Designing a minibinder against a pectinesterase inhibitor domain

The surface this binder covers is mostly helical, drawn from one stretch near the start of the target chain and another near its end, and it mixes hydrophobic with polar side chains. The target is a pectinesterase inhibitor domain-containing protein from flowering plants (Mesangiospermae). The binder has 63 residues, arranged as two helices joined by a loop. Every structure and binding effect described here is computed, not measured.

Target sequence: MSANASLEELGVIAVELALSNATYINWYISNKLLQEKGFDPYAKACLKDCHELYSDAIPELKDVLDDFKDKDYYKANIELSAAMEASTTCEDGYKERKGEVSPLAKEDNNFFQLCAIALAFTNMLH

Starting binder: MTREELRRELEKVRRLLRAFEADLDAQRDEDGDPDDDFEFFVKLERLKEFEKLFAKFLKLLEE

Folding the sequences together gives this model.
């Protein structure tokens, strides 16, 4: 098996882990966090924004997997970078108001790290 | 991509993986019990497969 085949296999697994993570976070926001009482209106608006961001990231990550199949690692890199922004944009919403504590800081960080790993493989395959 | 650029990317992956695993360990109690959705969240078998394959790949580059 060539070095590029090993890099591709690692990249695919990393993207799959990120996709599973985004799917979980999307579910967690809608089924747990948005069902909770006690979030102020700003925090709840942020949760809804984060839900939309992760909902958009899921099909983007599926497109990344298709790009790996086509060996279009340049396109995969662009799409993966876009999906990764779900976590940073979600956290930025909470940071815009003093005193707001993100209930997704752990989840957003985990997703960011998995995307960064996957992105590194697209760079190596590019 | 140069051999040096490849080494940098692989070292970045090693650092990110280490950080991710540390964060996962912080989510477990001392007995290693996962929370309710830990298996779904992490897909532990796939992560273990990644770690094994990554370690094998790094060994081949050293030879």
């Amino acid at each position: 098996m060539s070095a590029n085949a090993s890099l591709e296999e690692l990249g695919v697994i990393a993207v799959e882990l990120a996709l599973s993570n985004a799917t979980y976070i999307n579910w967690y926001i809608s089924n747990k966090l948005l069902q909770e009482k006690g979030f102020d209106p700003y925090a709840k608006a942020c949760l809804k924004d984060c839900h939309e961001l992760y909902s958009d990231a899921i099909p983007e990550l599926k497109d990344v997997l298709d790009d790996f199949k086509d060996k279009d690692y340049y396109k995969a890199n662009i799409e993966l970078s876009a999906a990764m922004e779900a976590s940073t944009t979600c956290e930025d919403g909470y940071k815009e108001r003093k005193g707001e504590v993100s209930p997704l800081a752990k989840e957003d960080n985990n997703f960011f790290q998995l995307c960064a790993i996957a992105l590194a493989f697209t760079n190596m395959l590019h | 991509m140069t051999r040096e650029e490849l080494r940098r990317e692989l070292e970045k992956v090693r650092r990110l993986l280490r950080a991710f695993e540390a964060d996962l360990d912080a989510q477990r109690d001392e007995d290693g019990d996962p929370d309710d959705d830990f298996e779904f969240f992490v897909k532990l078998e796939r992560l273990k497969e990644f770690e094994k394959l990554f370690a094998k790949f790094l060994k081949l580059l050293e030879e």

Each candidate is made from the current lead, the best design so far, and compared with it. All changes are in the binder.

1. K43Y alters a loop lysine that rests against target S20. The predicted verdict is a large loss. The tyrosine lies against target L17 and L114 instead, and binder F41 loses touch with target Y24. A bulky ring here may disturb the seating of the loop, despite finding hydrophobic partners. The starting design remains the current lead.

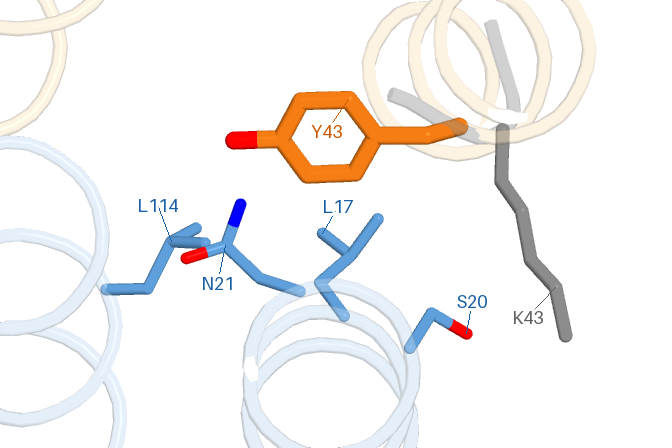
K43Y near target L17, S20, N21 and L114, with the old side chain gray, the new one orange and target residues blue. Only one of the repeated predictions is pictured each time, with dashes for its possible hydrogen bonds; some don't hold up in repeat predictions, and the text doesn't count them.

2. E39H replaces a loop glutamate with no steady target contact. It is worth a look because it improves predicted binding. The histidine makes no steady contact either, but hydrogen bonds appear elsewhere: binder Q27 to target N110, and backbone-mediated bonds from binder F20 and F41 to target Q113 and N21, respectively. The effect seems indirect; perhaps removing a charge from this acidic loop helps it settle. E39H is carried forward.

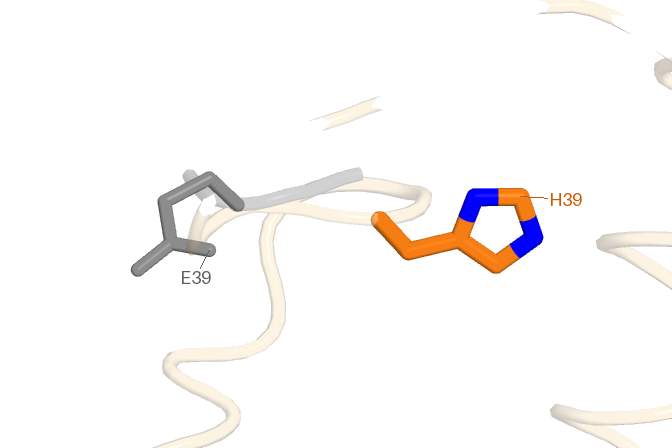
E39H, with the old binder laid onto the new pose and no target residue close enough to draw.

3. F40Y adds a hydroxyl to a loop phenylalanine that leans on target K106. Following this change, the binder is predicted to bind more weakly. The tyrosine has no steady partner, and neighbouring binder F41 loses target I25, Y28 and its backbone hydrogen bond to N21. The small addition apparently unsettles the residue next door. The current lead stands.

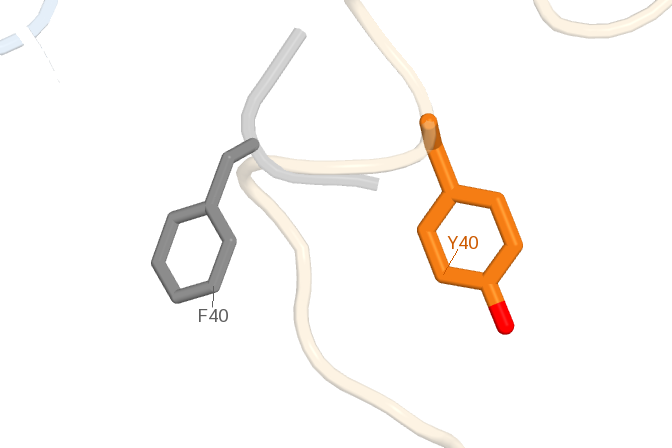
F40Y, with the old binder laid onto the new pose and no target residue near enough to show.

4. D36R+F40Y+F50L combines two loop changes with one in helix 2. Binder D36 has no steady contact, F40 touches target K106, and F50 sits among target L10, I13, I117 and F121. With these applied, predicted binding is greatly reduced. Binder R36 meets target Y28 and forms a salt bridge with E107, to which binder Y40 also hydrogen-bonds; binder L50 keeps only target L10 and I13. Binder F41 again loses its bond to target N21. New polar contacts evidently need not add up to a gain, though no single change can be blamed. None is kept.

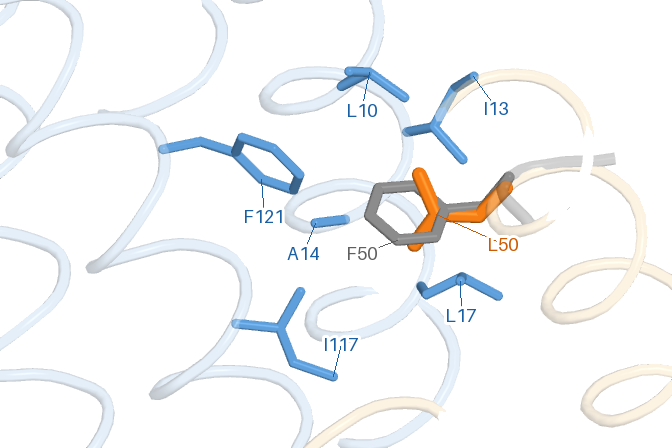
F50L among target L10, I13, A14, L17, I117 and F121.

5. K43Q+R46K+F57L alters the loop and helix 2. Binder K43 touches target S20; R46 lies on target I13 and L17 and pairs with E16; F57 covers target A3, S6, L7 and L10. Judged against the current lead, the set confers about the same predicted binding. Binder Q43 moves to target L17, K46 preserves the salt bridge, and L57 retains all the phenylalanine's partners. These fairly conservative replacements seem tolerated together, although contacts gained and lost elsewhere may offset each other. The lead is unchanged.

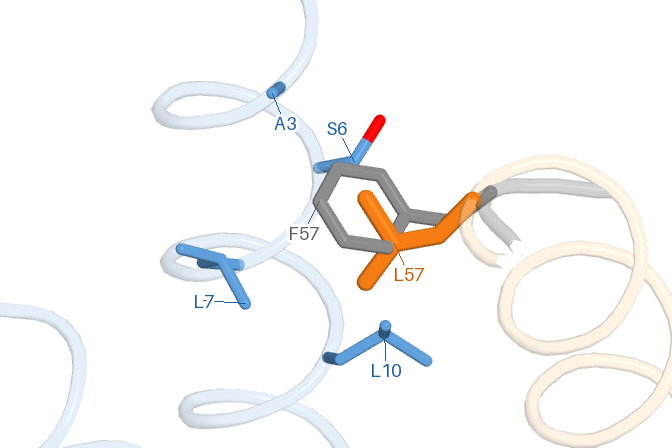
F57L beside target A3, S6, L7 and L10.

6. A19N+F20Y+F41Y alters helix 1 and the loop. Binder A19 grazes target Q113, F20 nestles against target N110, Q113 and L114, and F41 contacts target N21, Y24, I25, Y28 and E107. The computed verdict is a large loss. The binder shifts position, its Y20 hydrogen-bonds to target N21, and its N19 and Y41 have no steady partners. Giving up the broad footprint of F41 is a plausible cause, but the changes cannot be separated here. The set is dropped.

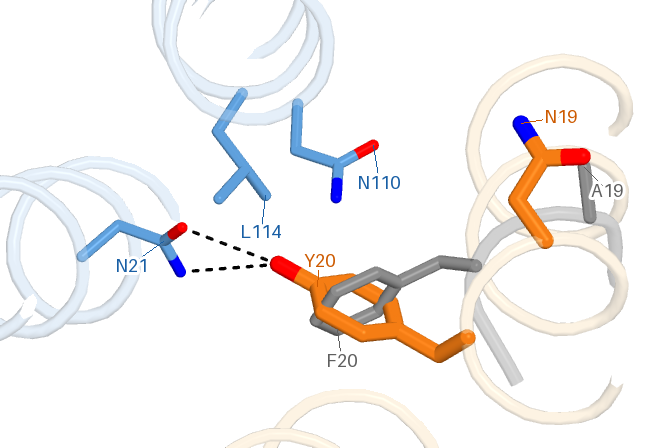
F20Y and A19N near target N21, N110 and L114, with the old binder laid onto the new pose.

7. L16R+K43T+F50D touches both helices and the loop. Binder L16 rests on target A116 and I117, K43 on target S20, and F50 on target L10, I13, I117 and F121. This candidate deserves attention because it severely impairs predicted binding. No reliable bound arrangement emerges. Two hydrophobic residues become charged while facing nonpolar surface, where shedding water would probably be costly. The current lead stays.

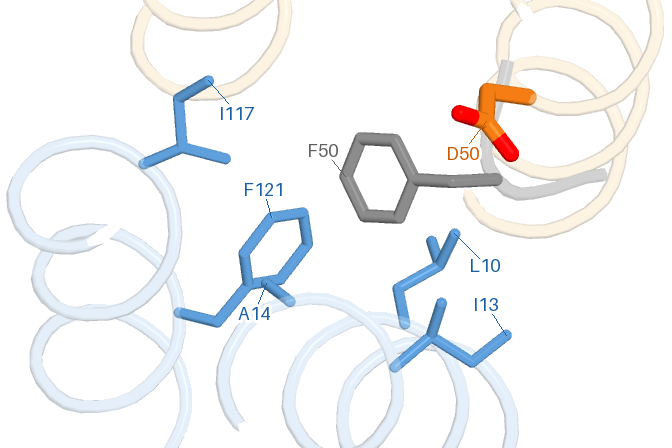
F50D laid onto the earlier design's pose, near target L10, I13, A14, I117 and F121.

8. V13I lengthens a helix 1 valine that touches target F121. Following this change, the binder is expected to bind far more weakly. The isoleucine keeps target F121 and also reaches A120 and M124, so the contacts do not explain the result. One possibility is that the extra carbon crowds an already close fit. Valine is retained.

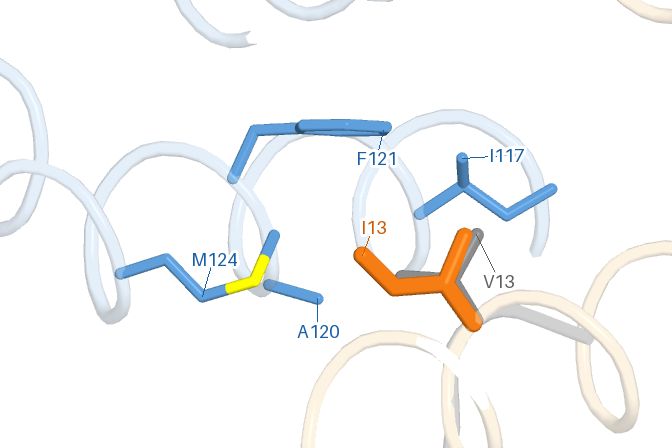
V13I beside target I117, A120, F121 and M124.

9. D23Q+F50L+F54V alters both helices. Binder D23 hydrogen-bonds to target N109 and Q113, F50 contacts target L10, I13, I117 and F121, and F54 lies on target L10 and F121. With these applied, predicted binding is enhanced. Binder Q23 keeps the bond to target Q113, L50 contacts target L10, I13 and A14, and V54 only brushes its old partners. Binder R46 loses its salt bridge to target E16. Smaller hydrophobic side chains may let the helices fit together better, but F50L also appears in unsuccessful candidate 4, so credit belongs to the set. This becomes the current lead.

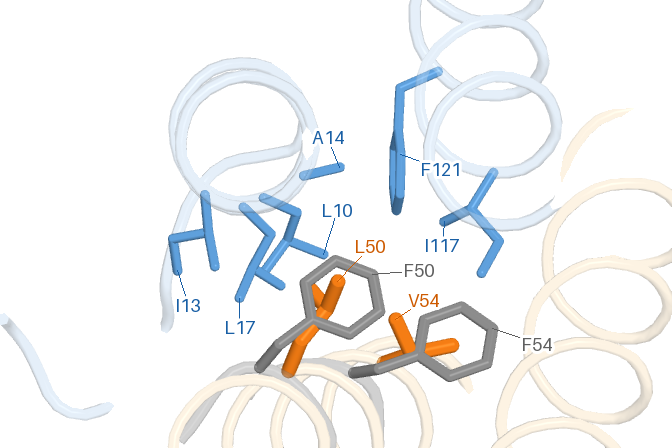
F50L and F54V facing target L10, I13, A14, L17, I117 and F121.

10. F20Y now comes alone, at the helix 1 position that lies against target N110, Q113 and L114. Compared with the current lead, it confers greatly diminished predicted binding. The tyrosine keeps those partners and adds a hydrogen bond to the backbone of target N110. That bond may not repay the cost of fitting a hydroxyl into this site, a reading consistent with candidate 6. Phenylalanine stays.

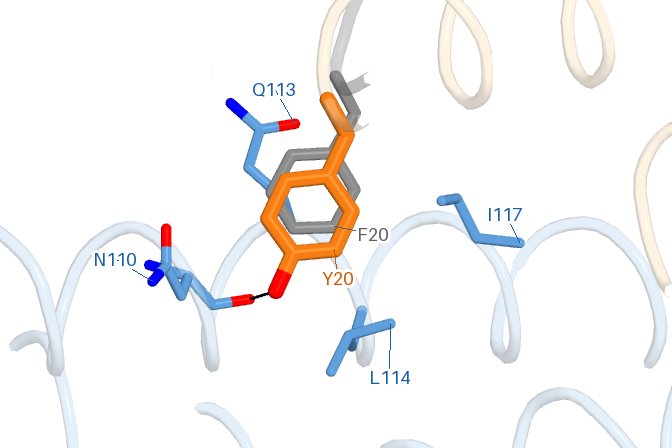
F20Y beside target N110, Q113, L114 and I117.

11. V13P+L16Q+L24R falls entirely in helix 1. Binder V13 touches target F121, L16 touches target I117, and L24 barely reaches target N110. The predicted verdict is a large loss, with no trustworthy placement on the target. Proline tends to break helices and glutamine is a poor partner for isoleucine, so either could contribute. The lead is unchanged.

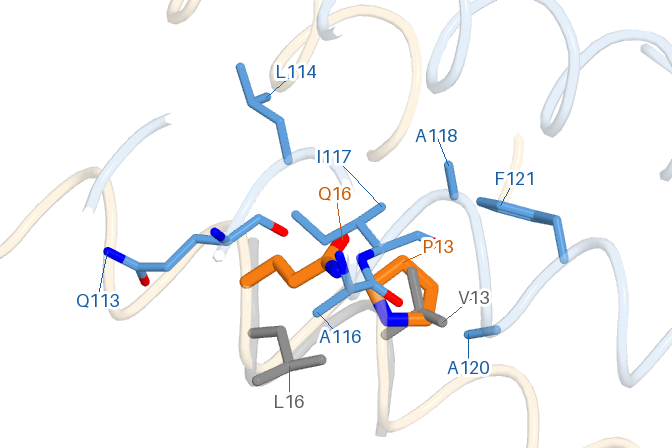
V13P and L16Q laid onto the earlier design's pose, near target Q113, A116, I117, A120 and F121.

12. E9R+Q27R+F38Q alters helix 1 and the loop, where binder E9, Q27 and F38 contact target M124, K106 and Y24, respectively. It is worth a look because it sharply impairs predicted binding. The complex is too uncertain to assign contacts. An arginine beside target K106 could be repelled, and glutamine gives up an aromatic pairing with target Y24, but neither idea is tested alone. These changes are discarded.

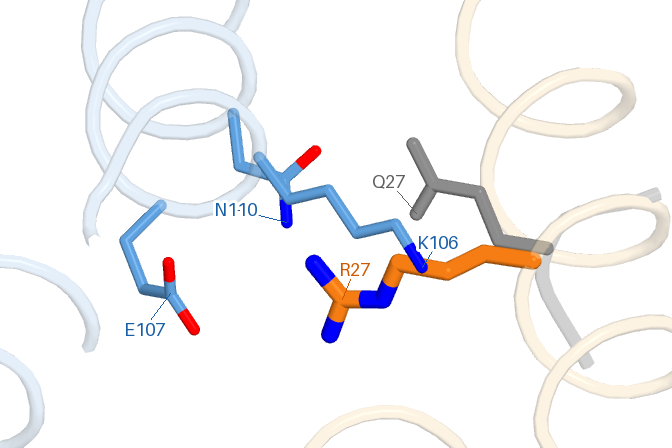
Q27R near target K106, E107 and N110.

13. R46I replaces a helix 2 arginine that lies across target I13 and L17. Following this change, the binder is predicted to bind far more weakly. The isoleucine keeps only target L17, and the loop loses contacts, including those of binder F41 with target N21 and Y24. Since lysine is tolerated within candidate 5, this position may prefer a long, flexible, positive side chain, even though the current lead has no salt bridge here. Arginine is retained.

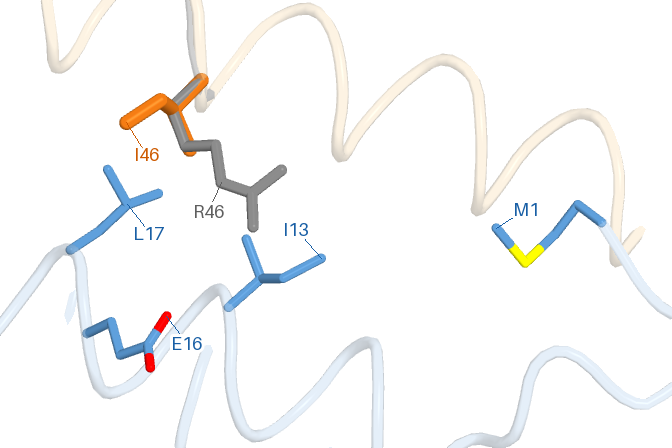
R46I near target M1, I13, E16 and L17.

14. M1S+R46M+L50E alters the binder's first residue and helix 2. Binder M1 touches target M124, R46 touches target I13 and L17, and L50 sits against target L10, I13 and A14. With these applied, binding is expected to be greatly reduced, and no dependable complex emerges. As in candidate 7, an acid facing the hydrophobic patch is a likely culprit, though the other changes may contribute. The current lead stands.

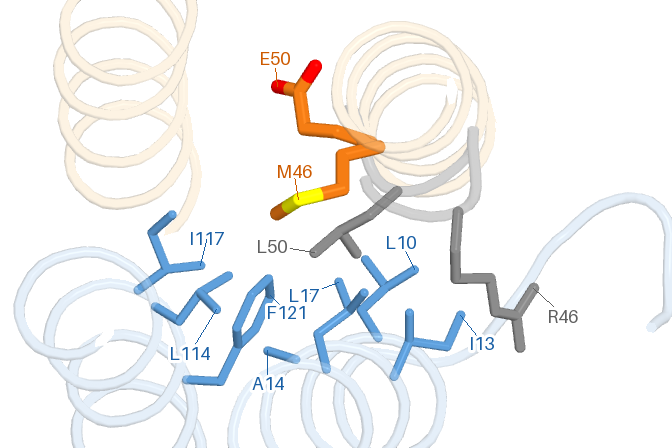
L50E and R46M laid onto the earlier design's pose, near target L10, I13, A14, L17 and I117.

15. L6Q+E9W+L50M alters both helices. Binder L6 contacts target L7 and M124, E9 contacts target M124, and L50 contacts target L10, I13 and A14. Judged against the current lead, the set confers much poorer predicted binding. The binder's position is too uncertain to reveal why. Losing a leucine and adding a bulky tryptophan could spoil the fit around target M124, and methionine's part is unknown. None is kept.

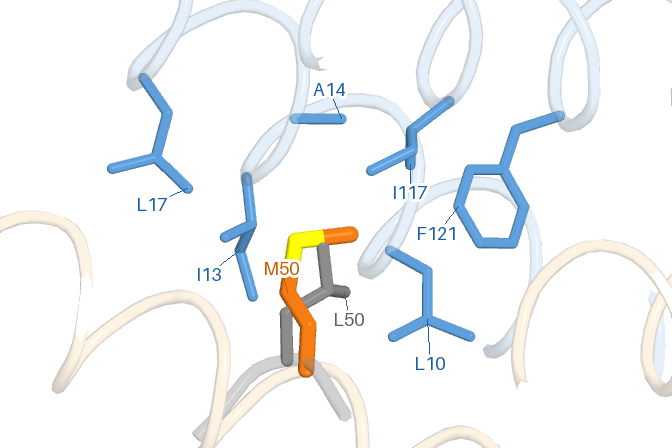
L50M among target L10, I13, A14, L17, I117 and F121.

16. F20M+Q27F+L53N alters both helices. Binder F20 contacts target N110, Q113 and L114, Q27 touches target K106, and L53 touches target M1 and L10. The computed verdict is a loss. Binder M20 and F27 keep the same partners, while N53 retains only target L10. Binder R46 regains its salt bridge, but Q23 loses target Q113 and L47 loses target L17. Weaker hydrophobic packing may be responsible, though no change is isolated. The lead is unchanged.

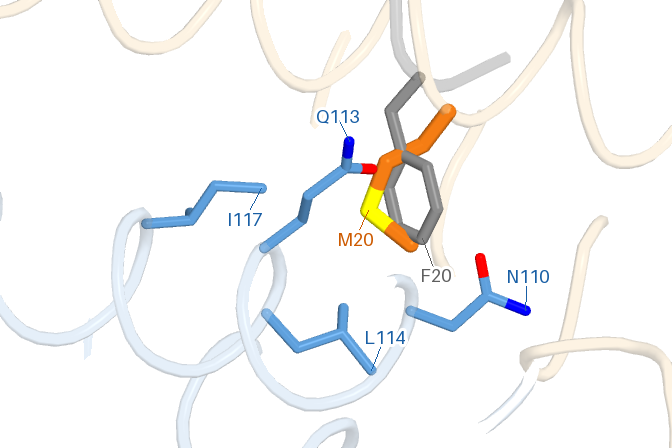
F20M beside target N110, Q113, L114 and I117.

The best design overall is candidate 9, which carries D23Q+E39H+F50L+F54V. It has a confidently modelled interface and better predicted binding than the start.

Final binder: MTREELRRELEKVRRLLRAFEAQLDAQRDEDGDPDDDFHFFVKLERLKELEKLVAKFLKLLEE

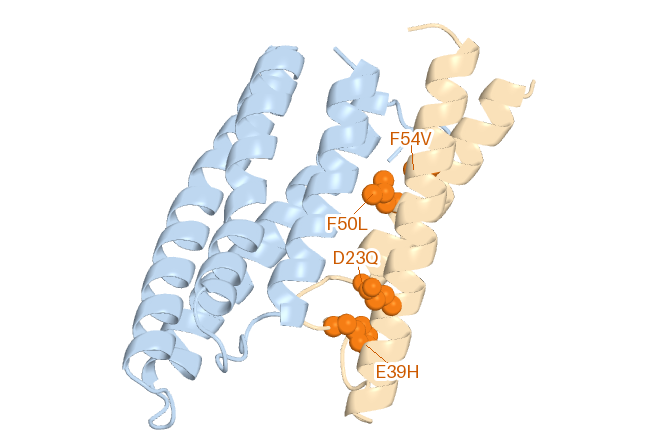
The whole final complex, with the target pale blue, the binder pale orange and side chains that differ from the start as orange spheres.

On this target, the predictions favor closely fitted hydrophobic side chains along both binder helices. In helix 1, L6 and L10 cover target L7 and M124, V13 meets target F121, and L16 and L17 meet target I117. In helix 2, L47, L50, L53 and F57 cover target L7, L10, I13, A14 and L17. Single changes support valine over isoleucine at binder position 13, phenylalanine over tyrosine at 20, and arginine over isoleucine at 46. Leucine at 50 and valine at 54 are supported only together with Q23, which hydrogen-bonds to target Q113.

In the binder loop, the predictions favor histidine over glutamate at 39, phenylalanine over tyrosine at 40, and lysine over tyrosine at 43. They also favor keeping F41 seated against target N21, Y24, I25 and Y28. Combined changes suggest avoiding charged or polar residues at binder positions 16 and 50, and proline within helix 1. Above all, extra bulk or an added hydrogen bond is no assurance of better predicted binding on this surface.